# Designing a minibinder for a DUF3786 domain-containing protein

How can a small helical protein cover greasy tryptophan rings that lie among charged and polar groups? Burying a ring is generally favorable, but a polar neighbor that loses its water needs a new partner. That is the problem posed by this site, formed from strands, loops and helices of a DUF3786 domain-containing protein from Desulfitobacteriaceae.

Target sequence: MTTESQKKYRDALEHAKSEFAKRSFSKILELSGAASYDESSLVLGYGGELYRVWYPEGEITPCEDITDHILILQYLTEVCGVQPTGRWISFRELPGGNNHYGAFKLEAMDPLAKHFGNSPEKFETICQKLKGKKLAMGDIAYTIEVLPKLELALILWLADDEWPAKANILYDATASMHLNTEGLEVMAINLVEKMVAKTSIL

Starting binder: DLVDIDEDMSVEEIFDAFKDYVEANADLDDEEELYQYFELFVDDVEESDLDQVKINELISAFFRFFKRLIRRLRRR

Computed backbone of the complex, before any changes:
């Protein structure tokens, strides 16, 4: 990561903290699906792990990834009252998503296929640990609640001796109401990276 | 667009149009070309106005079809 990139992420985090502090704590608790921990902090499920977030400072533990930190605060700031519908849309259908679809494929969908396309048992084990629900798509698929109002569908077509695997990642139709397209992209990339990291423990 | 896709077409009708296209235009003995047509077909359906249930059903059908073609080549 370059020095210019580190400054960009630090600036984005400070902005995210500033916006987070402007939203009332009661509104955050009402809309986000997080639970109150005490008068000045909440607990939020993200990617199968629990995070404690302090209000209004926007400090998060245990959060080691600055992109996760930014993403969580943006979600808590922007999440609204609309519930997931269960209708799936592609990344291309997100605002501006078509322009970034190639990068999304390269950074999220291709790694998913690469690491799990020959290992359906590992894929199922990890999705079940994330409390995923089986979805009747592709050869094997699961829905994952990454954040309380942001679900992903992870879909695999399995490799064999003659053909490479393919993956697809879909969003609920309401996703753009809770997080912008860049945040939704980072969410999927980071989830896949976390799933890949978990395979080294199996 | 390699095939005209109508939102009212069934998955079977759309798949048959793509199957007819590749059988008429592709070198069925060229594994690399078959993979390239697979990718083009996936791109076509993903760019369409079809819902994601239909799109992913079509991708599954494309997988079965192209896997069958490759297996046939490798057994010859």
């Amino acid at each position: 990561m370059t020095t210019e990139s580190q400054k960009k992420y630090r600036d984005a985090l400070e902005h995210a903290k500033s916006e987070f502090a402007k939203r009332s704590f009661s509104k955050i608790l009402e809309l986000s699906g997080a639970a109150s921990y005490d008068e000045s902090s909440l607990v939020l499920g993200y990617g199968g792990e629990l995070y404690r977030v302090w209000y209004p400072e926007g400090e998060i533990t245990p959060c080691e990834d600055i992109t996760d930190h930014i993403l969580i605060l943006q979600y808590l700031t922007e999440v609204c009252g609309v519930q997931p519908t269960g209708r799936w849309i592609s990344f291309r259908e997100l605002p501006g998503g078509n322009n970034h679809y190639g990068a999304f494929k390269l950074e999220a969908m291709d790694p998913l296929a690469k690491h799990f396309g020959n290992s359906p048992e590992k894929f199922e084990t990890i999705c079940q640990k994330l409390k995923g629900k089986k979805l009747a798509m592709g050869d094997i698929a699961y829905t994952i609640e990454v954040l309380p109002k942001l679900e992903l569908a992870l879909i695999l077509w399995l490799a064999d001796d003659e053909w490479p695997a393919k993956a697809n990642i879909l969003y609920d139709a309401t996703a753009s109401m809770h997080l912008n397209t860049e945040g939704l992209e980072v969410m999927a990339i980071n989830l896949v990276e976390k799933m890949v990291a978990k395979t080294s423990i199996l | 667009d390699l095939v005209d896709i109508d939102e009212d077409m069934s998955v079977e009708e759309i798949f048959d149009a793509f199957k007819d296209y590749v059988e008429a235009n592709a070198d069925l003995d060229d594994e690399e070309e078959l993979y390239q047509y697979f990718e083009l077909f996936v791109d076509d359906v993903e760019e369409s106005d079809l819902d994601q249930v239909k799109i992913n059903e079509l991708i599954s059908a494309f997988f079965r079809f192209f896997k069958r073609l490759i297996r046939r080549l490798r057994r010859r």

The complexes described here are computer models, and every binding outcome is a prediction drawn from them, not a measurement.

The 76-residue binder meets the target with its second and third helices. Each mutant is made from, and compared with, the best design so far, called the reference. At first this is the starting binder.

1. What happens when Gln52Met and Ser60Val make two polar positions on the binder's third helix greasy? Predicted binding is much weaker. In the reference, Gln52 rests against the target's Trp88, Ile89 and Leu170 and hydrogen-bonds to its Glu93, while Ser60 hydrogen-bonds to target Trp157. The mutant cannot be placed reliably on the target. Losing those polar groups may be why, though neither swap can be blamed alone.

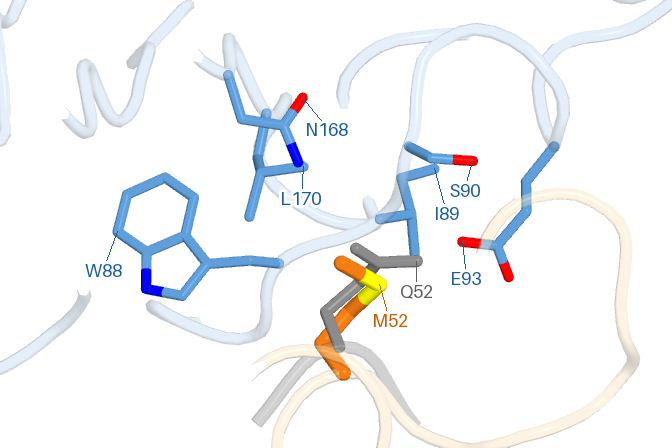
Gln52Met near target Trp88, Ile89, Glu93 and Leu170, with the old side chain gray, the new one orange and target residues blue. Here and below, any dashes link polar atoms that lie close in one sampled model; the discussion ignores those that don't recur across predictions.

2. How does an aromatic ring fare at the same spot, in Gln52Tyr? It is predicted to impair binding severely. The tyrosine touches target Leu170 and hydrogen-bonds to target Asn168, but gives up the contacts with Trp88, Ile89 and Glu93. The new bond is apparently a poor trade for glutamine's fit.

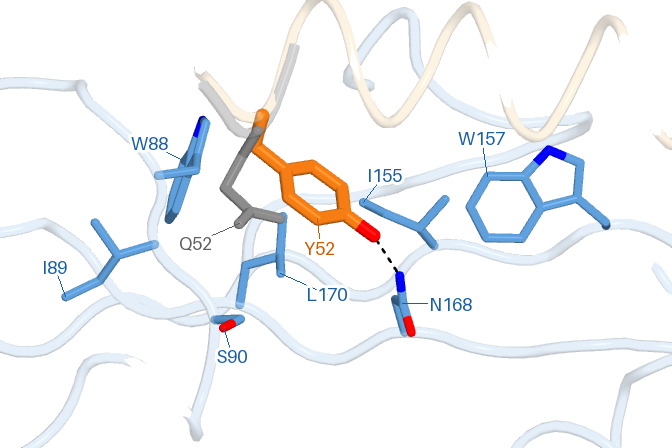
Gln52Tyr with target Trp88, Ile89, Asn168 and Leu170.

3. What do Phe38Ile and Glu47Leu do together on the second helix? The pair is expected to hurt. Ile38 still touches target Trp163, but Leu47 merely leans on target Arg92, where glutamate forms a salt bridge. The binder's Glu46 and Lys67 also lose hydrogen bonds to the target, so the cost may be spread over several positions.

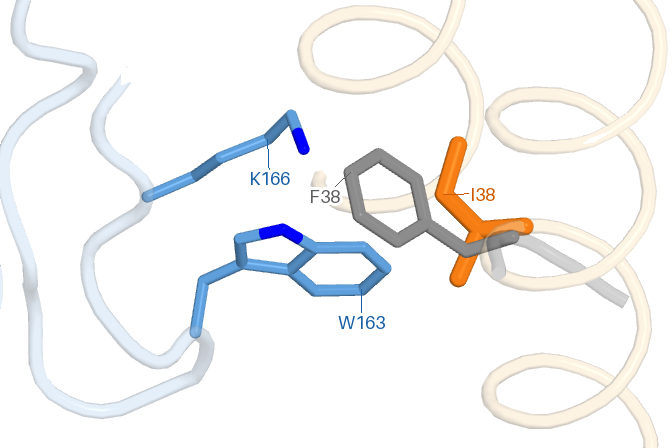
Phe38Ile beside target Trp163 and Lys166.

4. What if binder position 52 stays polar, as in Gln52Asp? Predicted binding is far weaker, and no trustworthy bound arrangement emerges. Aspartate is shorter than glutamine and cannot donate a hydrogen bond. It would also bring negative charge toward target Glu93, a plausible source of repulsion.

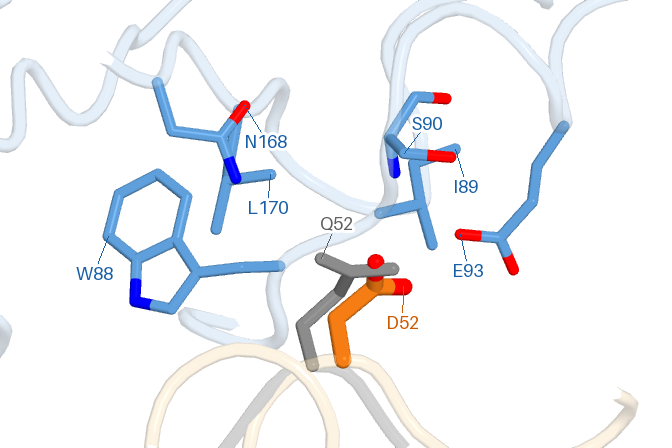
Gln52Asp among target Trp88, Ile89, Glu93 and Leu170.

5. How does the design respond to Asn56Arg, one turn along the third helix? This swap is expected to hurt badly. The original asparagine lies against target Trp157 and hydrogen-bonds to target Asn168, both on strands. With arginine, the binder's placement is uncertain, perhaps because so long a side chain finds no room there.

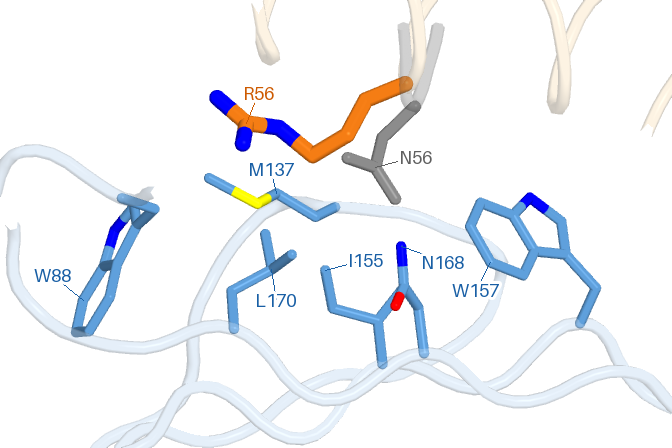
Asn56Arg with target Met137, Trp157 and Asn168.

6. What comes of Phe66Asp with Ile70Val, farther along that helix? They are predicted to impair binding greatly. Both original side chains touch Trp163 in a target loop, and Ile70 also meets the adjacent Glu162. The mutant yields no dependable complex to inspect, but it probably leaves the tryptophan less covered while adding an acid beside an acidic loop.

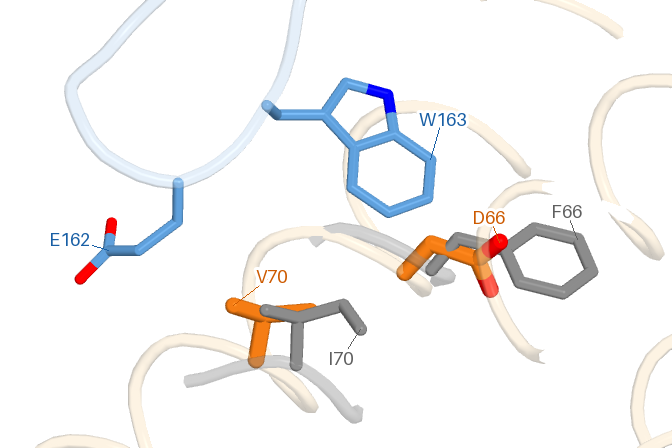
Phe66Asp and Ile70Val next to target Glu162 and Trp163.

7. What if the third helix gains one ring and loses another, through Ser60Tyr and Phe63Asn? Predicted binding is much weaker. Tyr60 only grazes target Trp157, serine's hydrogen-bond partner. Phe63 nestles against the target's Trp157, Trp163 and Lys166, whereas Asn63 offers just a hydrogen bond to Trp163. The binder's Ile59 and Lys67 lose contacts too, and either swap could be responsible.

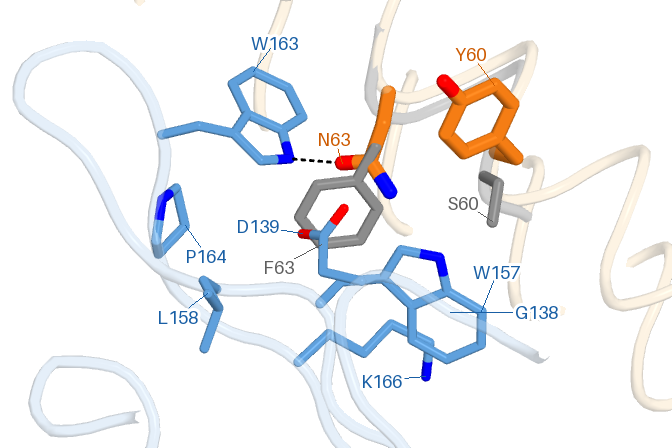
Ser60Tyr and Phe63Asn with target Trp157, Trp163 and Lys166.

8. Where do Tyr35Phe on the second helix and Phe66Leu on the third leave the design? Together they are expected to hurt. Both positions still touch target Trp163, and Phe35 also reaches target Pro164, but binder Phe63 parts from target Lys166. Staying hydrophobic and in contact does not seem to guarantee an equally good fit.

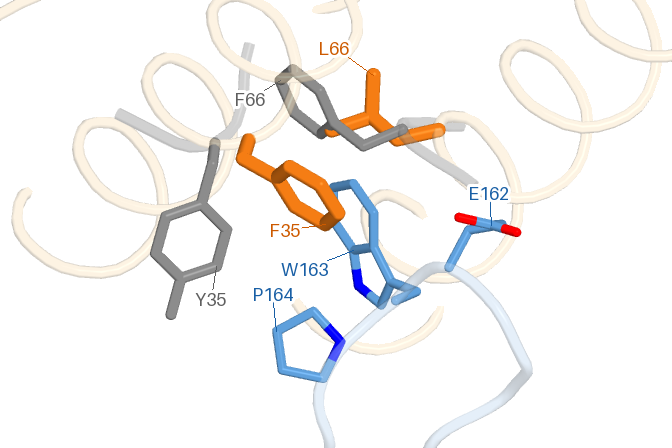
Tyr35Phe and Phe66Leu around target Glu162, Trp163 and Pro164.

9. What follows when Lys67Leu removes a charge from the third helix? Predicted binding is about the same, and the swap is not kept. Lysine's salt bridge to target Asp160 and hydrogen bond to the backbone of target Leu158 disappear. Leucine still lies against the target's Asp160 and Trp163, which may suffice in this setting.

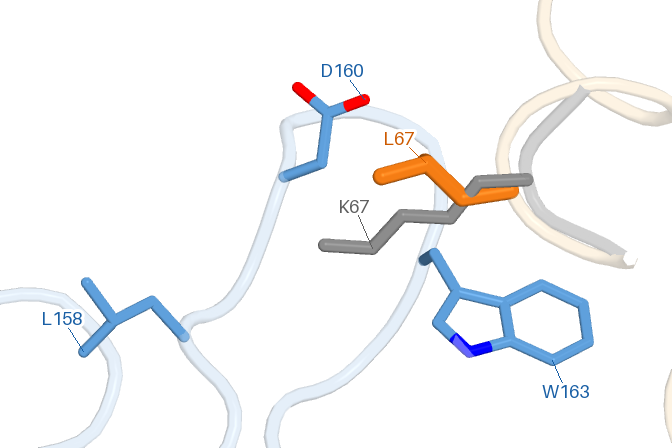
Lys67Leu beside target Leu158, Asp160 and Trp163.

10. How do Asn56Asp and Phe63Met fare as a pair on the third helix? Predicted binding is stronger, and this mutant becomes the reference. Asp56 stays against target Trp157, adds a contact with Met137, and trades the hydrogen bond to Asn168 for one to the backbone of target Gly138. Met63 touches the same residues as phenylalanine, while binder Lys67 loses its bond to target Leu158. A backbone amide suits a carboxylate, and flexible methionine can mold itself to rings, so either swap may contribute.

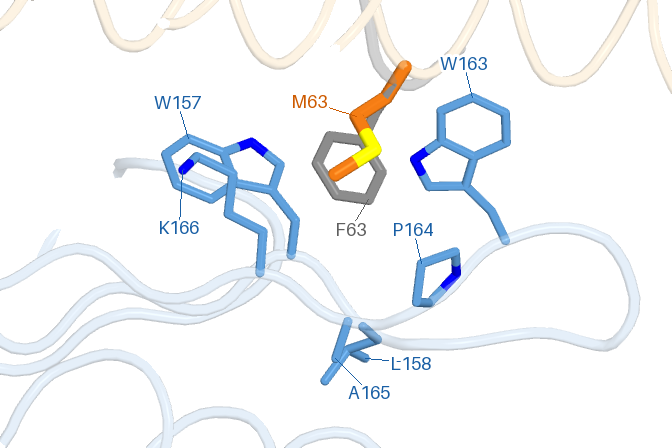
Phe63Met among target Trp157, Trp163 and Lys166.

11. What does Lys67Leu do in this new reference? Here it is predicted to impair binding severely. The salt bridge to target Asp160 is no longer possible, and the binder finds no convincing position. The design may now depend more on that bridge, though the contacts do not show why. A swap tolerated in one sequence needs testing again in another.

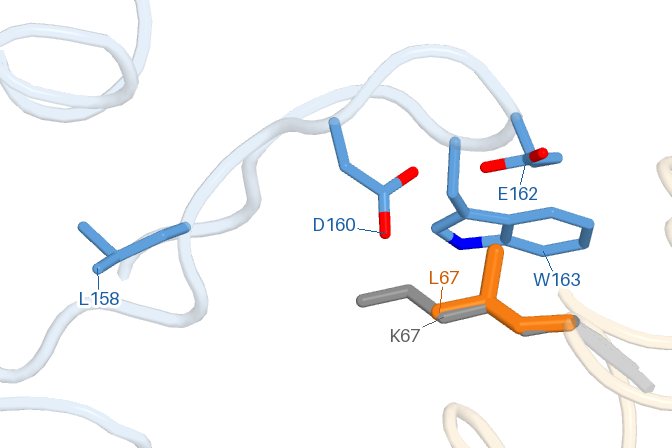
Lys67Leu, laid onto the earlier design's pose, with target Leu158, Asp160, Glu162 and Trp163.

12. What about Met63His combined with Phe66Ile? Predicted binding is far weaker. His63 touches target Trp157 and Trp163 and hydrogen-bonds to the latter, but misses Lys166, while Ile66 still meets Trp163. Elsewhere, the binder's Tyr35 and Ile70 lose contacts with target Glu162, and its Asp56 leaves Trp157. A more polar ring or a branched neighbor may unsettle the wider fit.

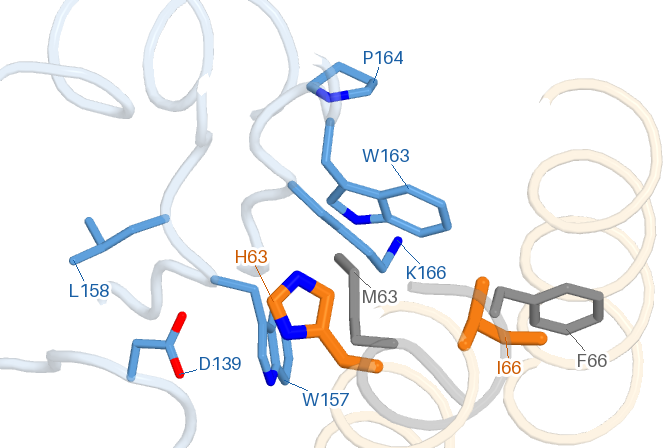
Met63His and Phe66Ile with target Trp157, Trp163 and Lys166.

13. How does a positive charge on the second helix, from Tyr35Arg, affect things? It is expected to hurt a great deal. Like tyrosine, arginine touches target Trp163 and hydrogen-bonds to the backbone of target Glu162, so its own contacts do not explain the result. The binder may shift, since its Asp56 slips off target Trp157 and its Met63 off target Lys166.

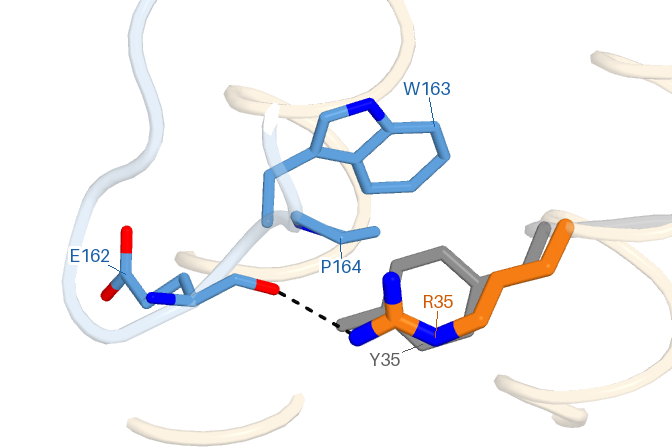
Tyr35Arg near target Glu162, Trp163 and Pro164.

14. What does Ser60Ile do on its own? It makes predicted binding much weaker. Isoleucine presses against target Gly138 and cannot replace the hydrogen bond to target Trp157. Binder Glu47 gains a contact with target Arg92, but the binder's Asp56 and Ile59 lose packing, suggesting that the added bulk displaces its neighbors.

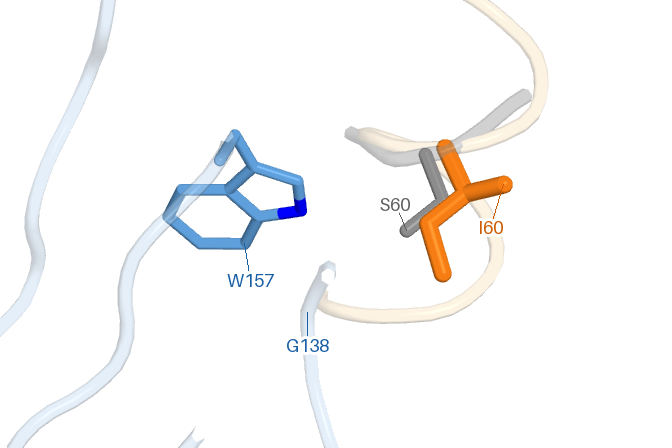
Ser60Ile beside target Gly138 and Trp157.

15. What results from Glu46Tyr on the second helix? The swap is predicted to impair binding. The hydrogen bond to target Tyr101 gives way to a backbone-mediated bond with target Arg92 and a contact with target Asn168. Among other rearrangements, target Lys166 gains a salt bridge to binder Glu39 but loses touch with binder Ile59 and Met63. The new interactions apparently fall short of those they replace.

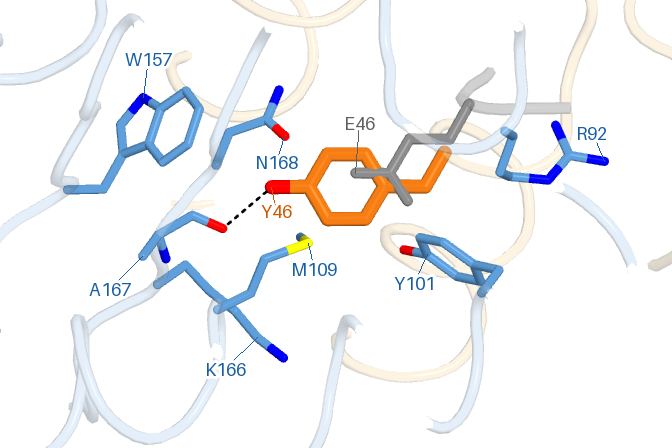
Glu46Tyr with target Arg92, Tyr101, Lys166 and Asn168.

16. How does a small acid fare on the third helix in Ser60Asp? Predicted binding is far weaker. The hydrogen bond to target Trp157 survives, but the new charge sits close to target Asp139, which probably repels it. Taken with the isoleucine result, this suggests a position suited to something small, polar and neutral.

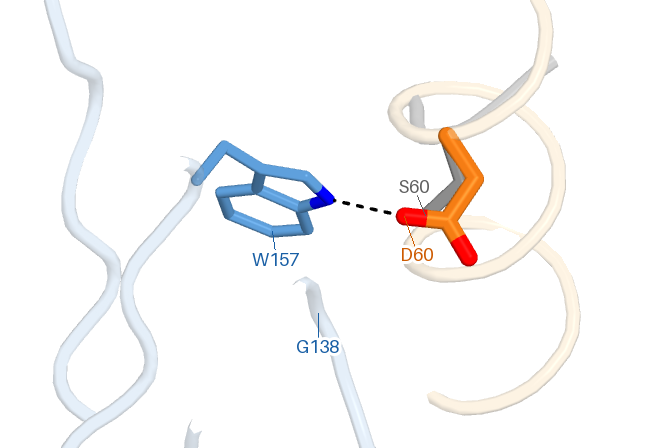
Ser60Asp next to target Gly138 and Trp157.

17. What if Met63Tyr returns a ring to binder position 63? Predicted binding is essentially unchanged, so methionine stays. Tyrosine keeps the contacts with the target's Trp157, Trp163 and Lys166 and adds hydrogen bonds to the backbone of Pro164 and Lys166. Those bonds may only repay the cost of stripping water from its hydroxyl.

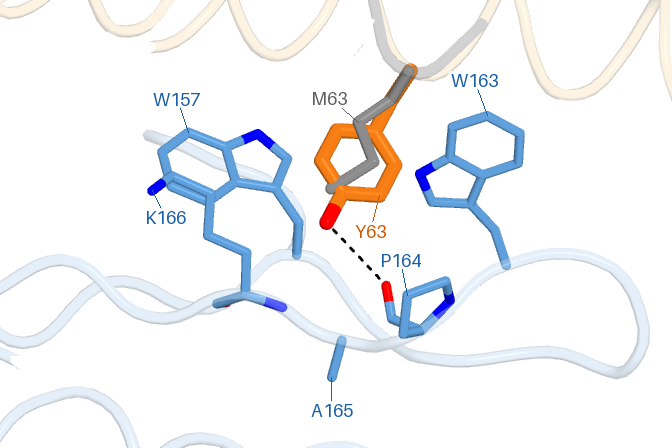
Met63Tyr among target Trp157, Trp163, Pro164 and Lys166.

18. What is the effect of shortening a second-helix side chain with Gln36Ala? It is expected to help, and the mutant becomes the reference. Neither residue makes a lasting contact with the target, so the interface offers no direct explanation. Alanine favors helices and might steady the stretch carrying the binder's Tyr35 and Phe38.

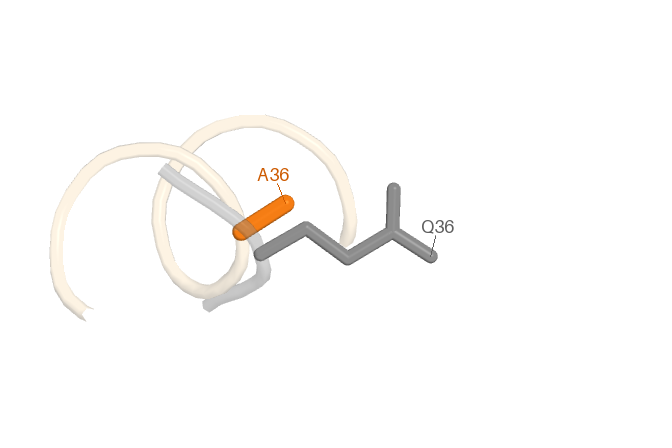
Gln36Ala on the binder, with no target residue close enough to be drawn.

The best design overall carries Gln36Ala, Asn56Asp and Phe63Met. Its predicted binding is stronger than the starting binder's, and its interface is modeled with confidence.

Final binder: DLVDIDEDMSVEEIFDAFKDYVEANADLDDEEELYAYFELFVDDVEESDLDQVKIDELISAFMRFFKRLIRRLRRR

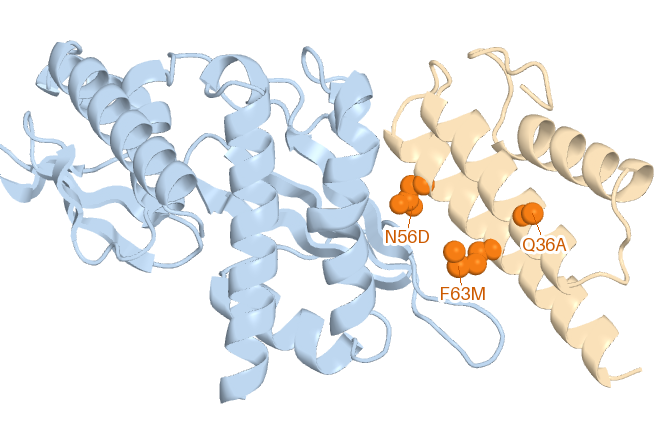
The whole final complex, with the target pale blue, the binder pale orange and the side chains that differ from the start as orange spheres.

What, then, does this target want from a binder? Along the early part of the third helix, the predictions favor closely matched polar side chains: Gln52 to reach target Glu93, Asp56 to meet the backbone of target Gly138, and Ser60 to bond with target Trp157. Position 63 appears to need a large, mostly nonpolar side chain against target Trp157 and Trp163. Methionine and tyrosine serve about equally there, and the gain from Met63 is seen only together with Asp56.

Around target Trp163, the predictions favor keeping the binder's Tyr35, Phe38, Phe66 and Ile70, although the last three are tested only in paired swaps. At the edges, the favored design pairs Lys67 and Arg71 with target Asp160 and Glu46 with target Tyr101, and it has alanine at position 36, out of contact.

The predictions argue against tyrosine or aspartate at binder position 52, arginine at 35 or 56, and bulk or negative charge at 60. They also discourage removing Lys67 once Asp56 and Met63 are in place, or giving up close packing on the target's tryptophans for a new hydrogen bond.